# Mutating a minibinder against a rosid PORR domain-containing protein

The target is a PORR domain-containing protein from rosids.

Target sequence: MTLHKEELAIHNSPPHRNDVVNRLAKLLMLTKAGRLPLHILDKFKFDLGLPTNYITFLLSDYPDYFQICEYKNPSDGKETLFLELISWRNELAISEMEKRASFSDSVKLKKGLPLRFSMKLPNGFDLEKKVKNWVDTWQDLPYISPYENSFHLGPNSYQVEKWTVAVLHELL

Starting binder sequence: MFLILIMKLLFLYVEYAKKYRKRSGGGNDKEERKRSKRRFKLALELFKAILKDNFDDDDDDDDDFEAIIEDLDAFEDFLDDLD

Backbone model:
Amino acid sequence: MTLHKEELAIHNSPPHRNDVVNRLAKLLMLTKAGRLPLHILDKFKFDLGLPTNYITFLLSDYPDYFQICEYKNPSDGKETLFLELISWRNELAISEMEKRASFSDSVKLKKGLPLRFSMKLPNGFDLEKKVKNWVDTWQDLPYISPYENSFHLGPNSYQVEKWTVAVLHELL
Amino acid sequence: MFLILIMKLLFLYVEYAKKYRKRSGGGNDKEERKRSKRRFKLALELFKAILKDNFDDDDDDDDDFEAIIEDLDAFEDFLDDLD
Repeated sequence: MTLHKEELAIHNSPPHRNDVVNRLAKLLMLTKAGRLPLHILDKFKFDLGLPTNYITFLLSDYPDYFQICEYKNPSDGKETLFLELISWRNELAISEMEKRASFSDSVKLKKGLPLRFSMKLPNGFDLEKKVKNWVDTWQDLPYISPYENSFHLGPNSYQVEKWTVAVLHELL
Repeated sequence: MFLILIMKLLFLYVEYAKKYRKRSGGGNDKEERKRSKRRFKLALELFKAILKDNFDDDDDDDDDFEAIIEDLDAFEDFLDDLD
């Protein structure tokens, strides 16, 4: 599958408001708590398609979806502002990996099916046969959705790694 | 060390750098590589914040989180060493 074509709103026309809102909601749903610090989100607002005054935009136009919360860090007593999703939106909890699998393969989807990531390496990279065989074994591990935030197989580092790669894939 | 995570990061960085070079029209190649690297590192900062949130409530997962962060930091250092 090609690299995703739209890291920014390539159509930088006045916002596709529902698309921006859904992307932001999906981003928050990648976290267990459903929230991210505002100082981190500010660094990425243009990448997310958000206007400079996005807090006003969200509170004015989508007050039922997002709120601003203040949480105190117990370690240093500092309070940090977060953007928080008010409620989980289950219709958004499908990864791009899962969407592509459902269109490309008529076989049953999302029942622990081991979805496989593209491992197209840069030109000049050549993996040893042993490494290629290990990657193939790893790719057969169950796919865990990046939106399954509390699902961790404690002692199975390979399953944790596959979930971590799923989060990275969805984010980028 | 999470070998497959590192391989996926490398793949994504290369594709990311190609996309930004093409969109910039190939003007100042050195500046475009710096910009692409900076933006990718910012995306990794967001990724780390998401991972921290997912691992904060589970003391048993602290070792996995620390190992993942070490690999991400090493990858960022690797990016800084590229010419």

All structures and effects here are computational predictions, and none has been confirmed by experiment.

## Round 1: Asp64Glu

Asp64Glu leaves predicted binding essentially unchanged, so the starting design remains the parent sequence. The binder's Asp64 hydrogen-bonds to target Ser157 and rests against Val160. The longer glutamate only contacts Ser157, suggesting that the hydrogen bond contributes little.

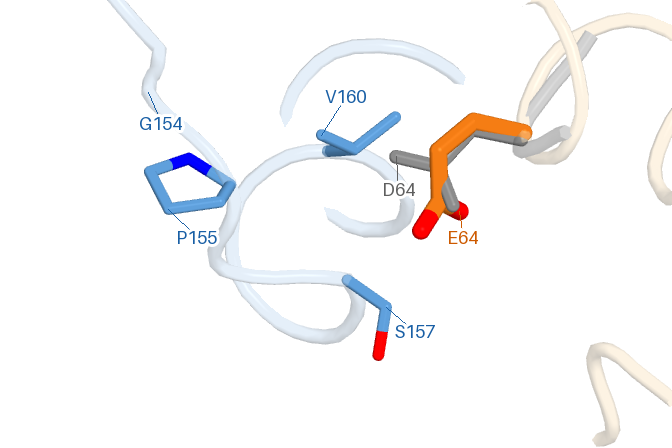
Asp64Glu near target Ser157 and Val160, with the old side chain in gray, the new one in orange and target residues in blue. In every panel, a dashed line is a polar contact in that particular model; the text counts only contacts that most of the models share.

## Round 2: Met7Ala+Phe40Tyr

Met7Ala+Phe40Tyr is predicted to diminish binding sharply and is dropped. Met7, in the binder's first helix, lies against the target's hydrophobic Met119, Leu121 and Leu127. Alanine reaches none of them, and the binder repositions. Tyr40 keeps the phenylalanine's contact with target Leu172, making lost packing at position 7 the likelier cause, though neither mutation is tested alone.

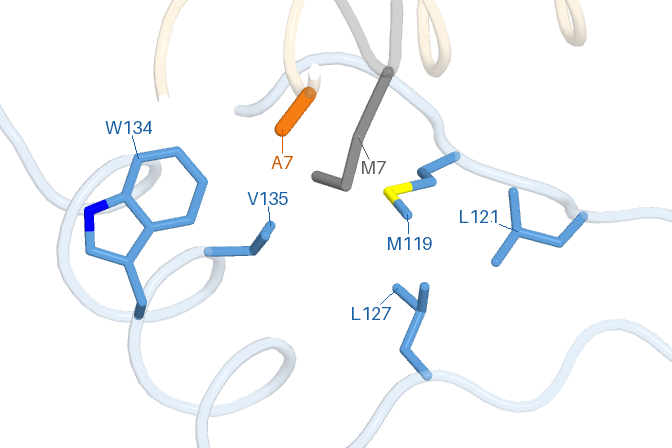
Met7Ala beside target Met119, Leu121 and Leu127.

## Round 3: Ile4Leu+Leu5Lys

Predicted affinity falls with Ile4Leu+Leu5Lys, and the parent sequence stays. Ile4 sits among target Met119, Val135 and Trp138, Leu5 meets Thr164 and Val165, and both make backbone hydrogen bonds to Glu161. In the altered binding mode, Leu4 has no lasting contact and Lys5 touches only Trp134. A changed branch point and a new charge may each fit this largely nonpolar patch poorly.

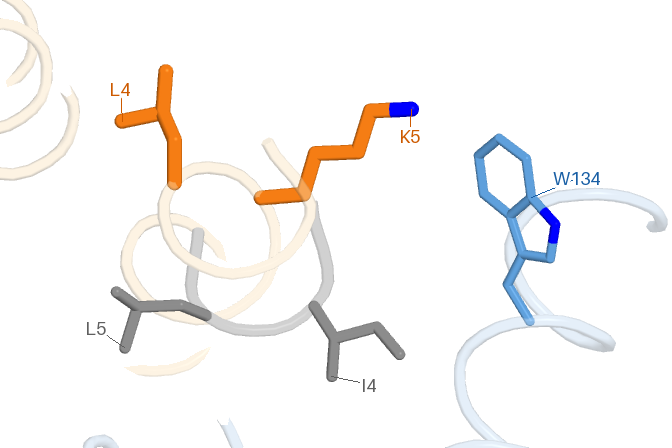
Ile4Leu+Leu5Lys near target Trp134, with the old binder superimposed on the new pose.

## Round 4: Phe47Leu+Asp53Glu

Phe47Leu+Asp53Glu is predicted to boost binding and becomes the parent sequence. In the binder's second helix, Leu47 keeps the phenylalanine's contacts with target Thr164, Val167 and Leu168 but gives up Leu171. Asp53 hydrogen-bonds to the backbone of target Lys32 and Ala33, whereas the longer Glu53 forms a salt bridge with Arg35 and touches Phe82. The binder also settles differently, so the gain could come from either mutation or from their combined fit.

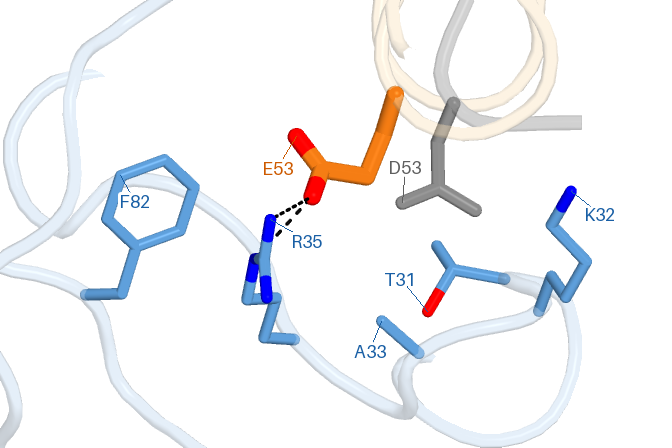
Asp53Glu with target Thr31, Lys32, Ala33, Arg35 and Phe82.

## Round 5: Leu12Ala

Leu12Ala brings a predicted gain and joins the parent sequence. Leu12 leans on target Leu168, while Ala12 lies against Lys120 in a rearranged complex. Binder Leu3 now makes a backbone hydrogen bond to target Glu161, and binder Ile6 meets target Met119. Trimming the side chain probably lets the first helix sit more favorably, which would explain why less hydrophobic bulk helps.

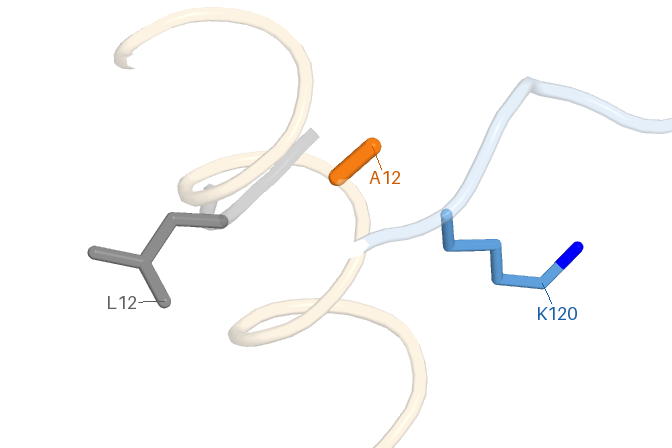
Leu12Ala beside target Lys120, with the old binder superimposed on the new pose.

## Round 6: Leu3Pro+Asn54Tyr

A large predicted loss follows Leu3Pro+Asn54Tyr, so the pair is discarded. Pro3 still touches target Glu161 but loses the backbone hydrogen bond; proline has no amide hydrogen to donate and restricts the start of the helix. Tyr54 gives up the asparagine's hydrogen bonds to the backbone of target Leu30 and Lys32 and gains contact with Trp163. This round alone cannot separate the two effects.

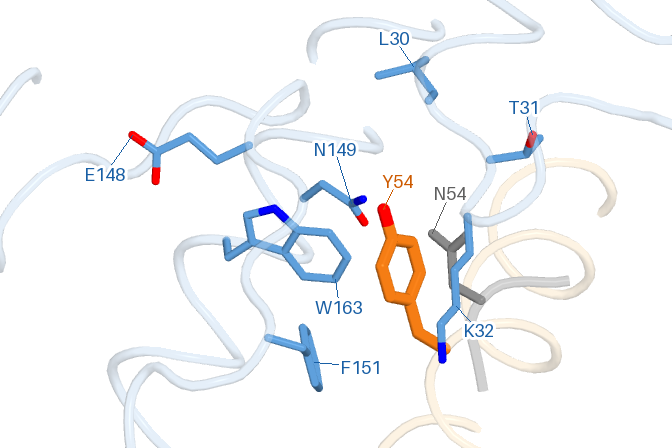
Asn54Tyr among target Leu30, Lys32, Phe151 and Trp163.

## Round 7: Leu3Lys+Glu45Trp

With Leu3Lys+Glu45Trp, predicted affinity falls steeply, and neither is kept. Lys3 loses hold of target Glu161 despite their opposite charges, and binder Leu9 loses its backbone hydrogen bond with target Lys120. Trp45 extends the glutamate's contact with target Phe44 to Ile40 and Lys43. That extra contact may simply fail to offset a loosened first helix.

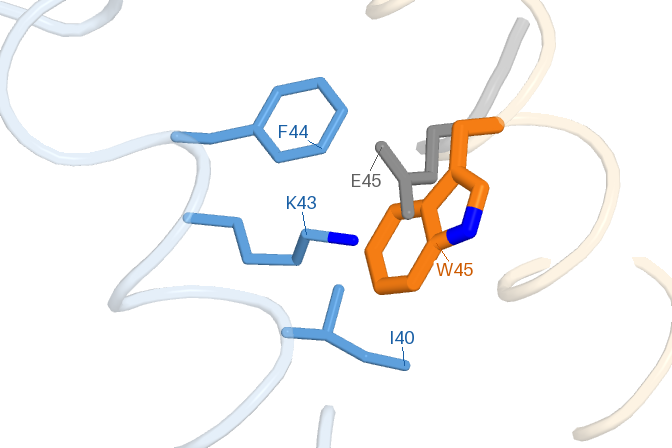
Glu45Trp beside target Ile40, Lys43 and Phe44.

## Round 8: Ile6Met+Leu9Tyr

Ile6Met+Leu9Tyr gives a large predicted loss and is set aside. Met6 retains the isoleucine's contacts with target Met119, Trp138 and Val165 and adds Phe117. Tyr9 reaches target Phe125 and Leu127, but loses the leucine's contact with Val135 and its backbone hydrogen bond with Lys120. Binder Ala12 and Tyr13 also leave Lys120, suggesting that the new side chains push the helix off this target loop.

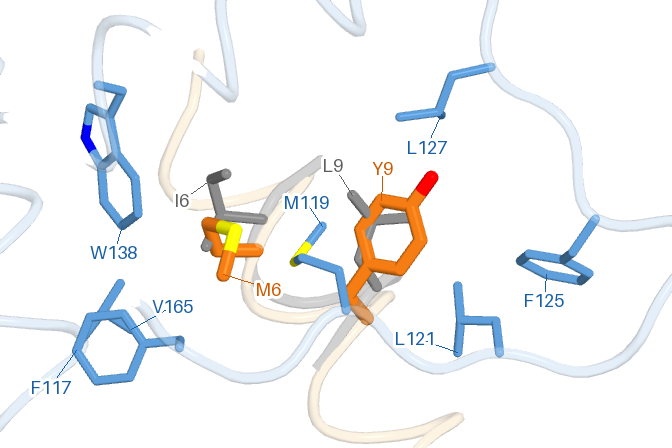
Ile6Met+Leu9Tyr among target Phe117, Met119, Leu121, Phe125, Leu127 and Trp138.

## Round 9: Asn54Arg

Asn54Arg makes no appreciable difference to predicted binding and is not adopted. Arginine keeps the hydrogen bond to the backbone of target Leu30 and trades the asparagine's other contacts for Trp163. Binder Glu53 swaps its salt bridge with target Arg35 for hydrogen bonds to the backbone of Lys32 and Ala33. This region seems to accept alternative polar arrangements.

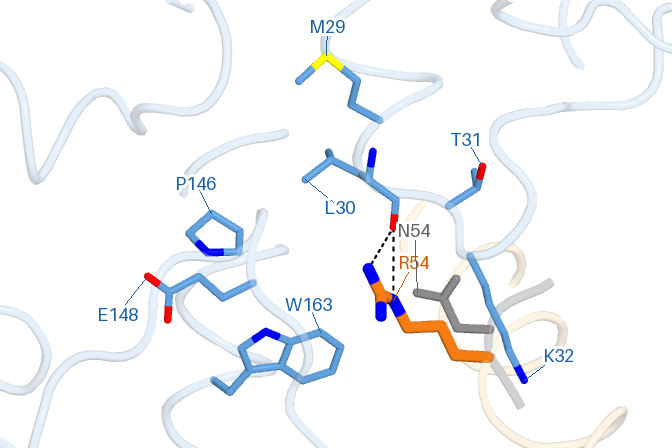
Asn54Arg near target Leu30, Thr31, Lys32 and Trp163.

## Round 10: Leu42Met

Predicted affinity holds steady with Leu42Met, and the parent sequence keeps leucine. Both side chains contact target Phe44 and Asp47, and methionine also reaches Leu48, while binder Ala49 loses target Ile40. Either nonpolar side chain appears adequate here.

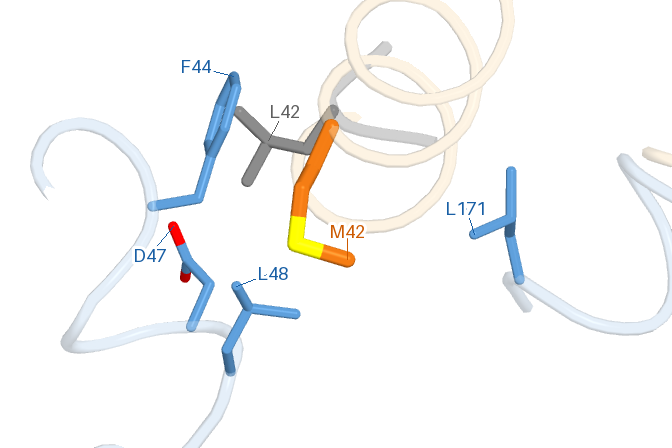
Leu42Met with target Phe44, Asp47 and Leu48.

## Round 11: Leu10Phe+Val14Ile

Leu10Phe+Val14Ile is predicted to diminish binding greatly and is not carried forward. Leu10 contacts target Leu172, whereas Phe10 lies among Phe117, Met119, Val165 and His169. Ile14 meets Leu172, which valine only grazes. However, binder Leu9 loses its hydrogen bond with target Lys120, and Ala12 leaves that residue too. As in round 8, added bulk plausibly unseats the first helix.

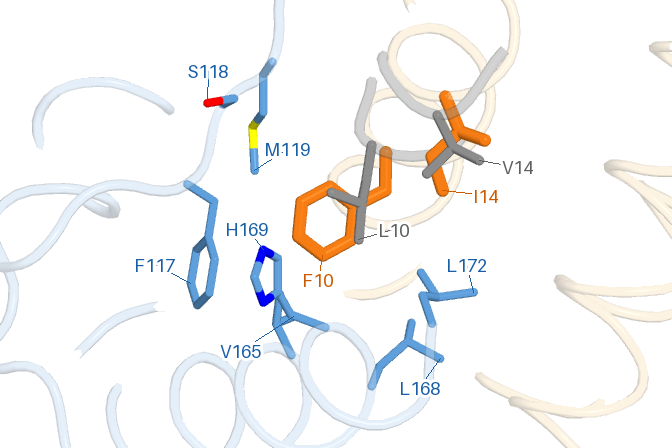
Leu10Phe+Val14Ile with target Phe117, Met119, Val165, His169 and Leu172.

## Round 12: Leu47Gln+Phe55Val

The result of Leu47Gln+Phe55Val is a predicted loss, leaving the parent sequence in place. Gln47 hydrogen-bonds to the backbone of target Thr164 and still touches Val167 and Leu168, but puts a polar amide against a surface that probably suits leucine better. Neither residue at binder position 55 consistently contacts the target, although an indirect effect remains possible.

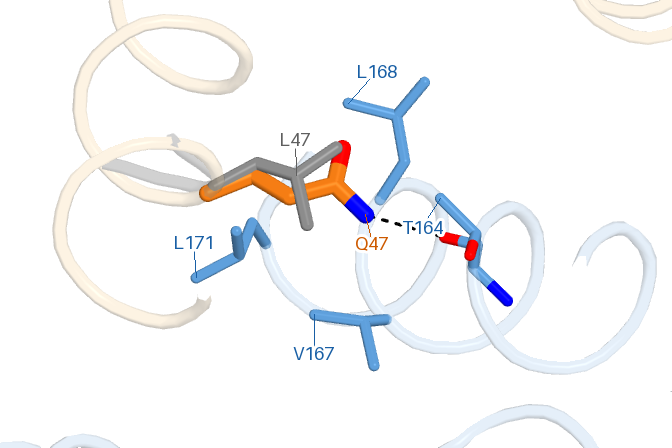
Leu47Gln against target Thr164, Val167 and Leu168.

## Round 13: Asn54Tyr

Asn54Tyr alone is neutral for predicted binding and is not retained. Tyrosine again exchanges hydrogen bonds to the target backbone for contact with Trp163, while binder Glu53 bonds to the backbone of target Lys32 and Ala33. This points to Leu3Pro as the main problem in round 6. Yet binder Leu3 also loses target Glu161 here without penalty, so proline's harm probably goes beyond that hydrogen bond.

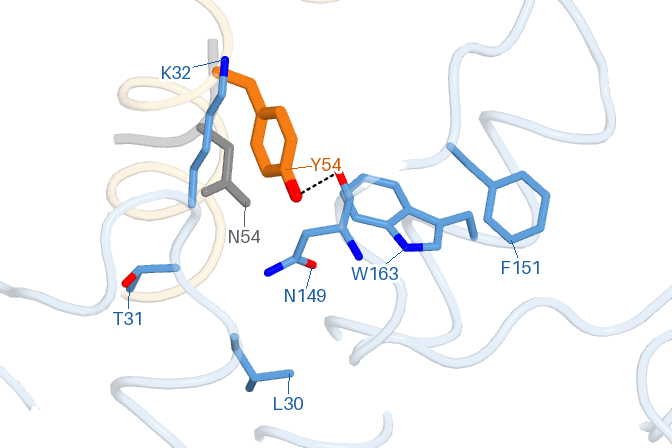
Asn54Tyr near target Lys32, Phe151 and Trp163.

## Round 14: Leu51Arg+Asp58Asn

Predicted affinity falls a long way with Leu51Arg+Asp58Asn, which is dropped. Leu51 rests against target Trp163; Arg51 instead hydrogen-bonds to Thr164. The binder moves, and its Phe2 loses target Trp134 and Tyr158. Position 58, in a binder loop, makes no lasting contact either way, so replacing nonpolar packing with a charge at 51 is the more plausible cause.

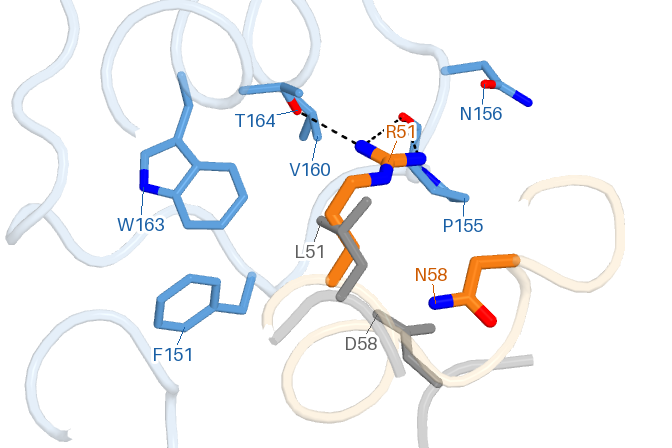
Leu51Arg+Asp58Asn near target Val160, Trp163 and Thr164.

## Round 15: Leu9Asn+Leu46Ala

Leu9Asn+Leu46Ala produces a heavy predicted loss and goes no further. Asn9 keeps only target Met119, losing Leu121, Val135 and the backbone hydrogen bond with Lys120. Ala46 still touches target Leu171 and picks up Phe44. Both mutations remove hydrophobic bulk, but the contacts suggest that the small, polar residue at position 9 does more damage.

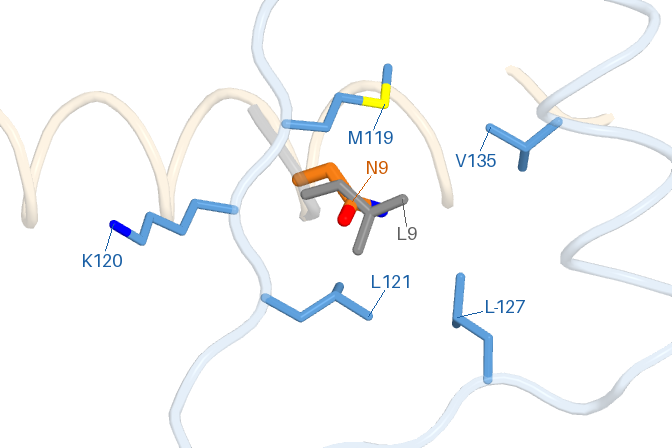
Leu9Asn among target Met119, Lys120, Leu121 and Val135.

## Round 16: Glu45Arg+Asp61Glu

Glu45Arg+Asp61Glu leaves predicted affinity about level, so the parent sequence stands. Arg45 contacts target Phe44 just as glutamate does, suggesting that charge matters little there. In a binder loop, Asp61 only brushes target Phe151, and Glu61 has no persistent partner.

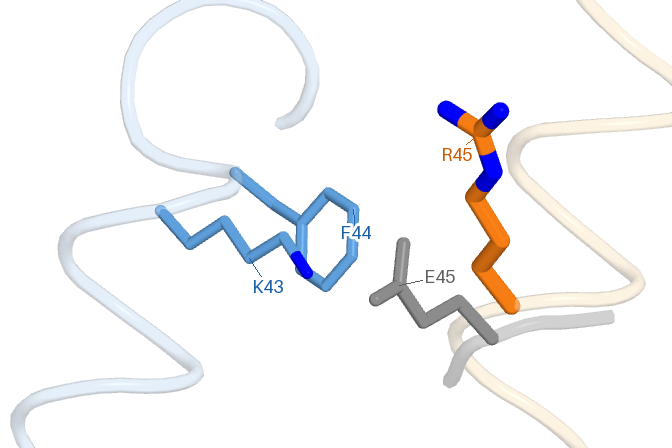
Glu45Arg beside target Lys43 and Phe44.

## Round 17: Glu53Asp+Asn54Tyr

Neither a predicted gain nor a loss comes from Glu53Asp+Asn54Tyr, and it is not taken up. Asp53 abandons target Arg35 and resumes hydrogen bonding to the backbone of Lys32 and Ala33. Tyr54 contacts target Thr31, Lys32, Asn149 and Trp163. Since Asn54Tyr alone is neutral, the salt bridge looks dispensable in this background, hinting that Phe47Leu matters more in round 4.

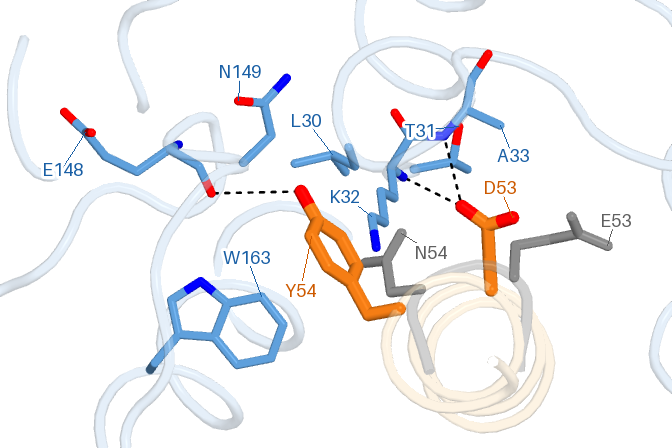
Glu53Asp+Asn54Tyr with target Thr31, Lys32, Ala33, Asn149 and Trp163.

## Round 18: Leu3Lys+Ile50Leu

Leu3Lys+Ile50Leu is predicted to diminish binding severely and is discarded. Lys3 again loses target Glu161. Leu50 keeps the isoleucine's contacts with target Leu30 and Leu171 and trades Thr31 for Leu27 and Leu36. The binder shifts, and its Leu9 loses the hydrogen bond with target Lys120. The resemblance to round 7 casts suspicion on Lys3, although it is never tested alone.

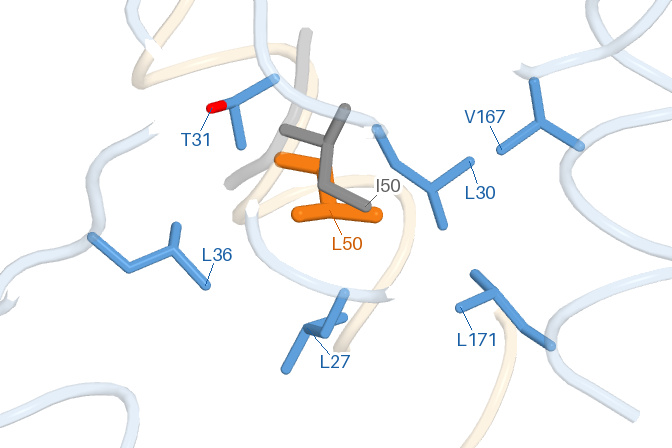
Ile50Leu among target Leu27, Leu30, Thr31, Leu36 and Leu171.

## The final design and what the target wants

The best design carries Leu12Ala+Phe47Leu+Asp53Glu. Its predicted binding is far better than that of the starting design, and its interface is modelled with confidence.

Final binder sequence: MFLILIMKLLFAYVEYAKKYRKRSGGGNDKEERKRSKRRFKLALELLKAILKENFDDDDDDDDDFEAIIEDLDAFEDFLDDLD

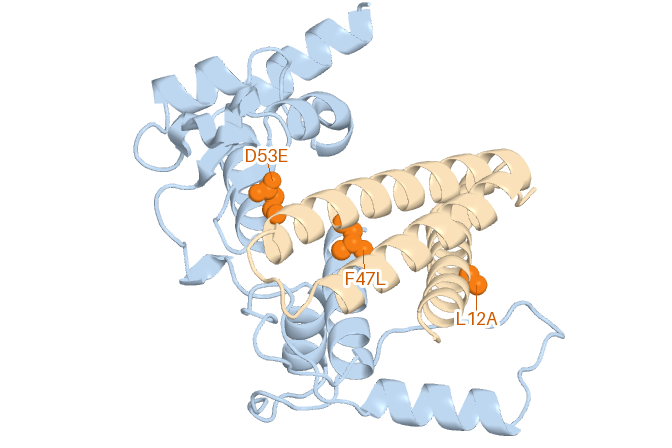
The final complex, with the target in pale blue, the binder in pale orange and side chains that differ from the start as orange spheres.

The predictions favor a largely hydrophobic interface carried by two binder helices. On the first, Ile6 and Leu9 cover the target patch formed by Met119, Leu121, Val135, Trp138 and Val165, while Met7 and Leu10 meet target Leu168 and Leu172. These positions appear to want medium-sized nonpolar side chains. Leucine is preferred at 3, beside target Glu161, and a small alanine at 12, beside target Lys120.

On the second helix, the predictions favor nonpolar residues: Leu47 against target Thr164, Val167 and Leu168, Ile50 against Leu30 and Leu171, and Leu51 against Trp163. Binder positions 42, 45, 53 and 54 accept alternatives, including polar or charged ones at the last three.

The changes to avoid, with the caveat that they come from paired mutations, are proline or lysine at 3, aromatic bulk at 9 or 10, and polar or charged residues at 9, 47 or 51. Extra contacts alone do not raise predicted affinity, and they accompany large predicted losses when the first helix slips from the target's loop around Lys120.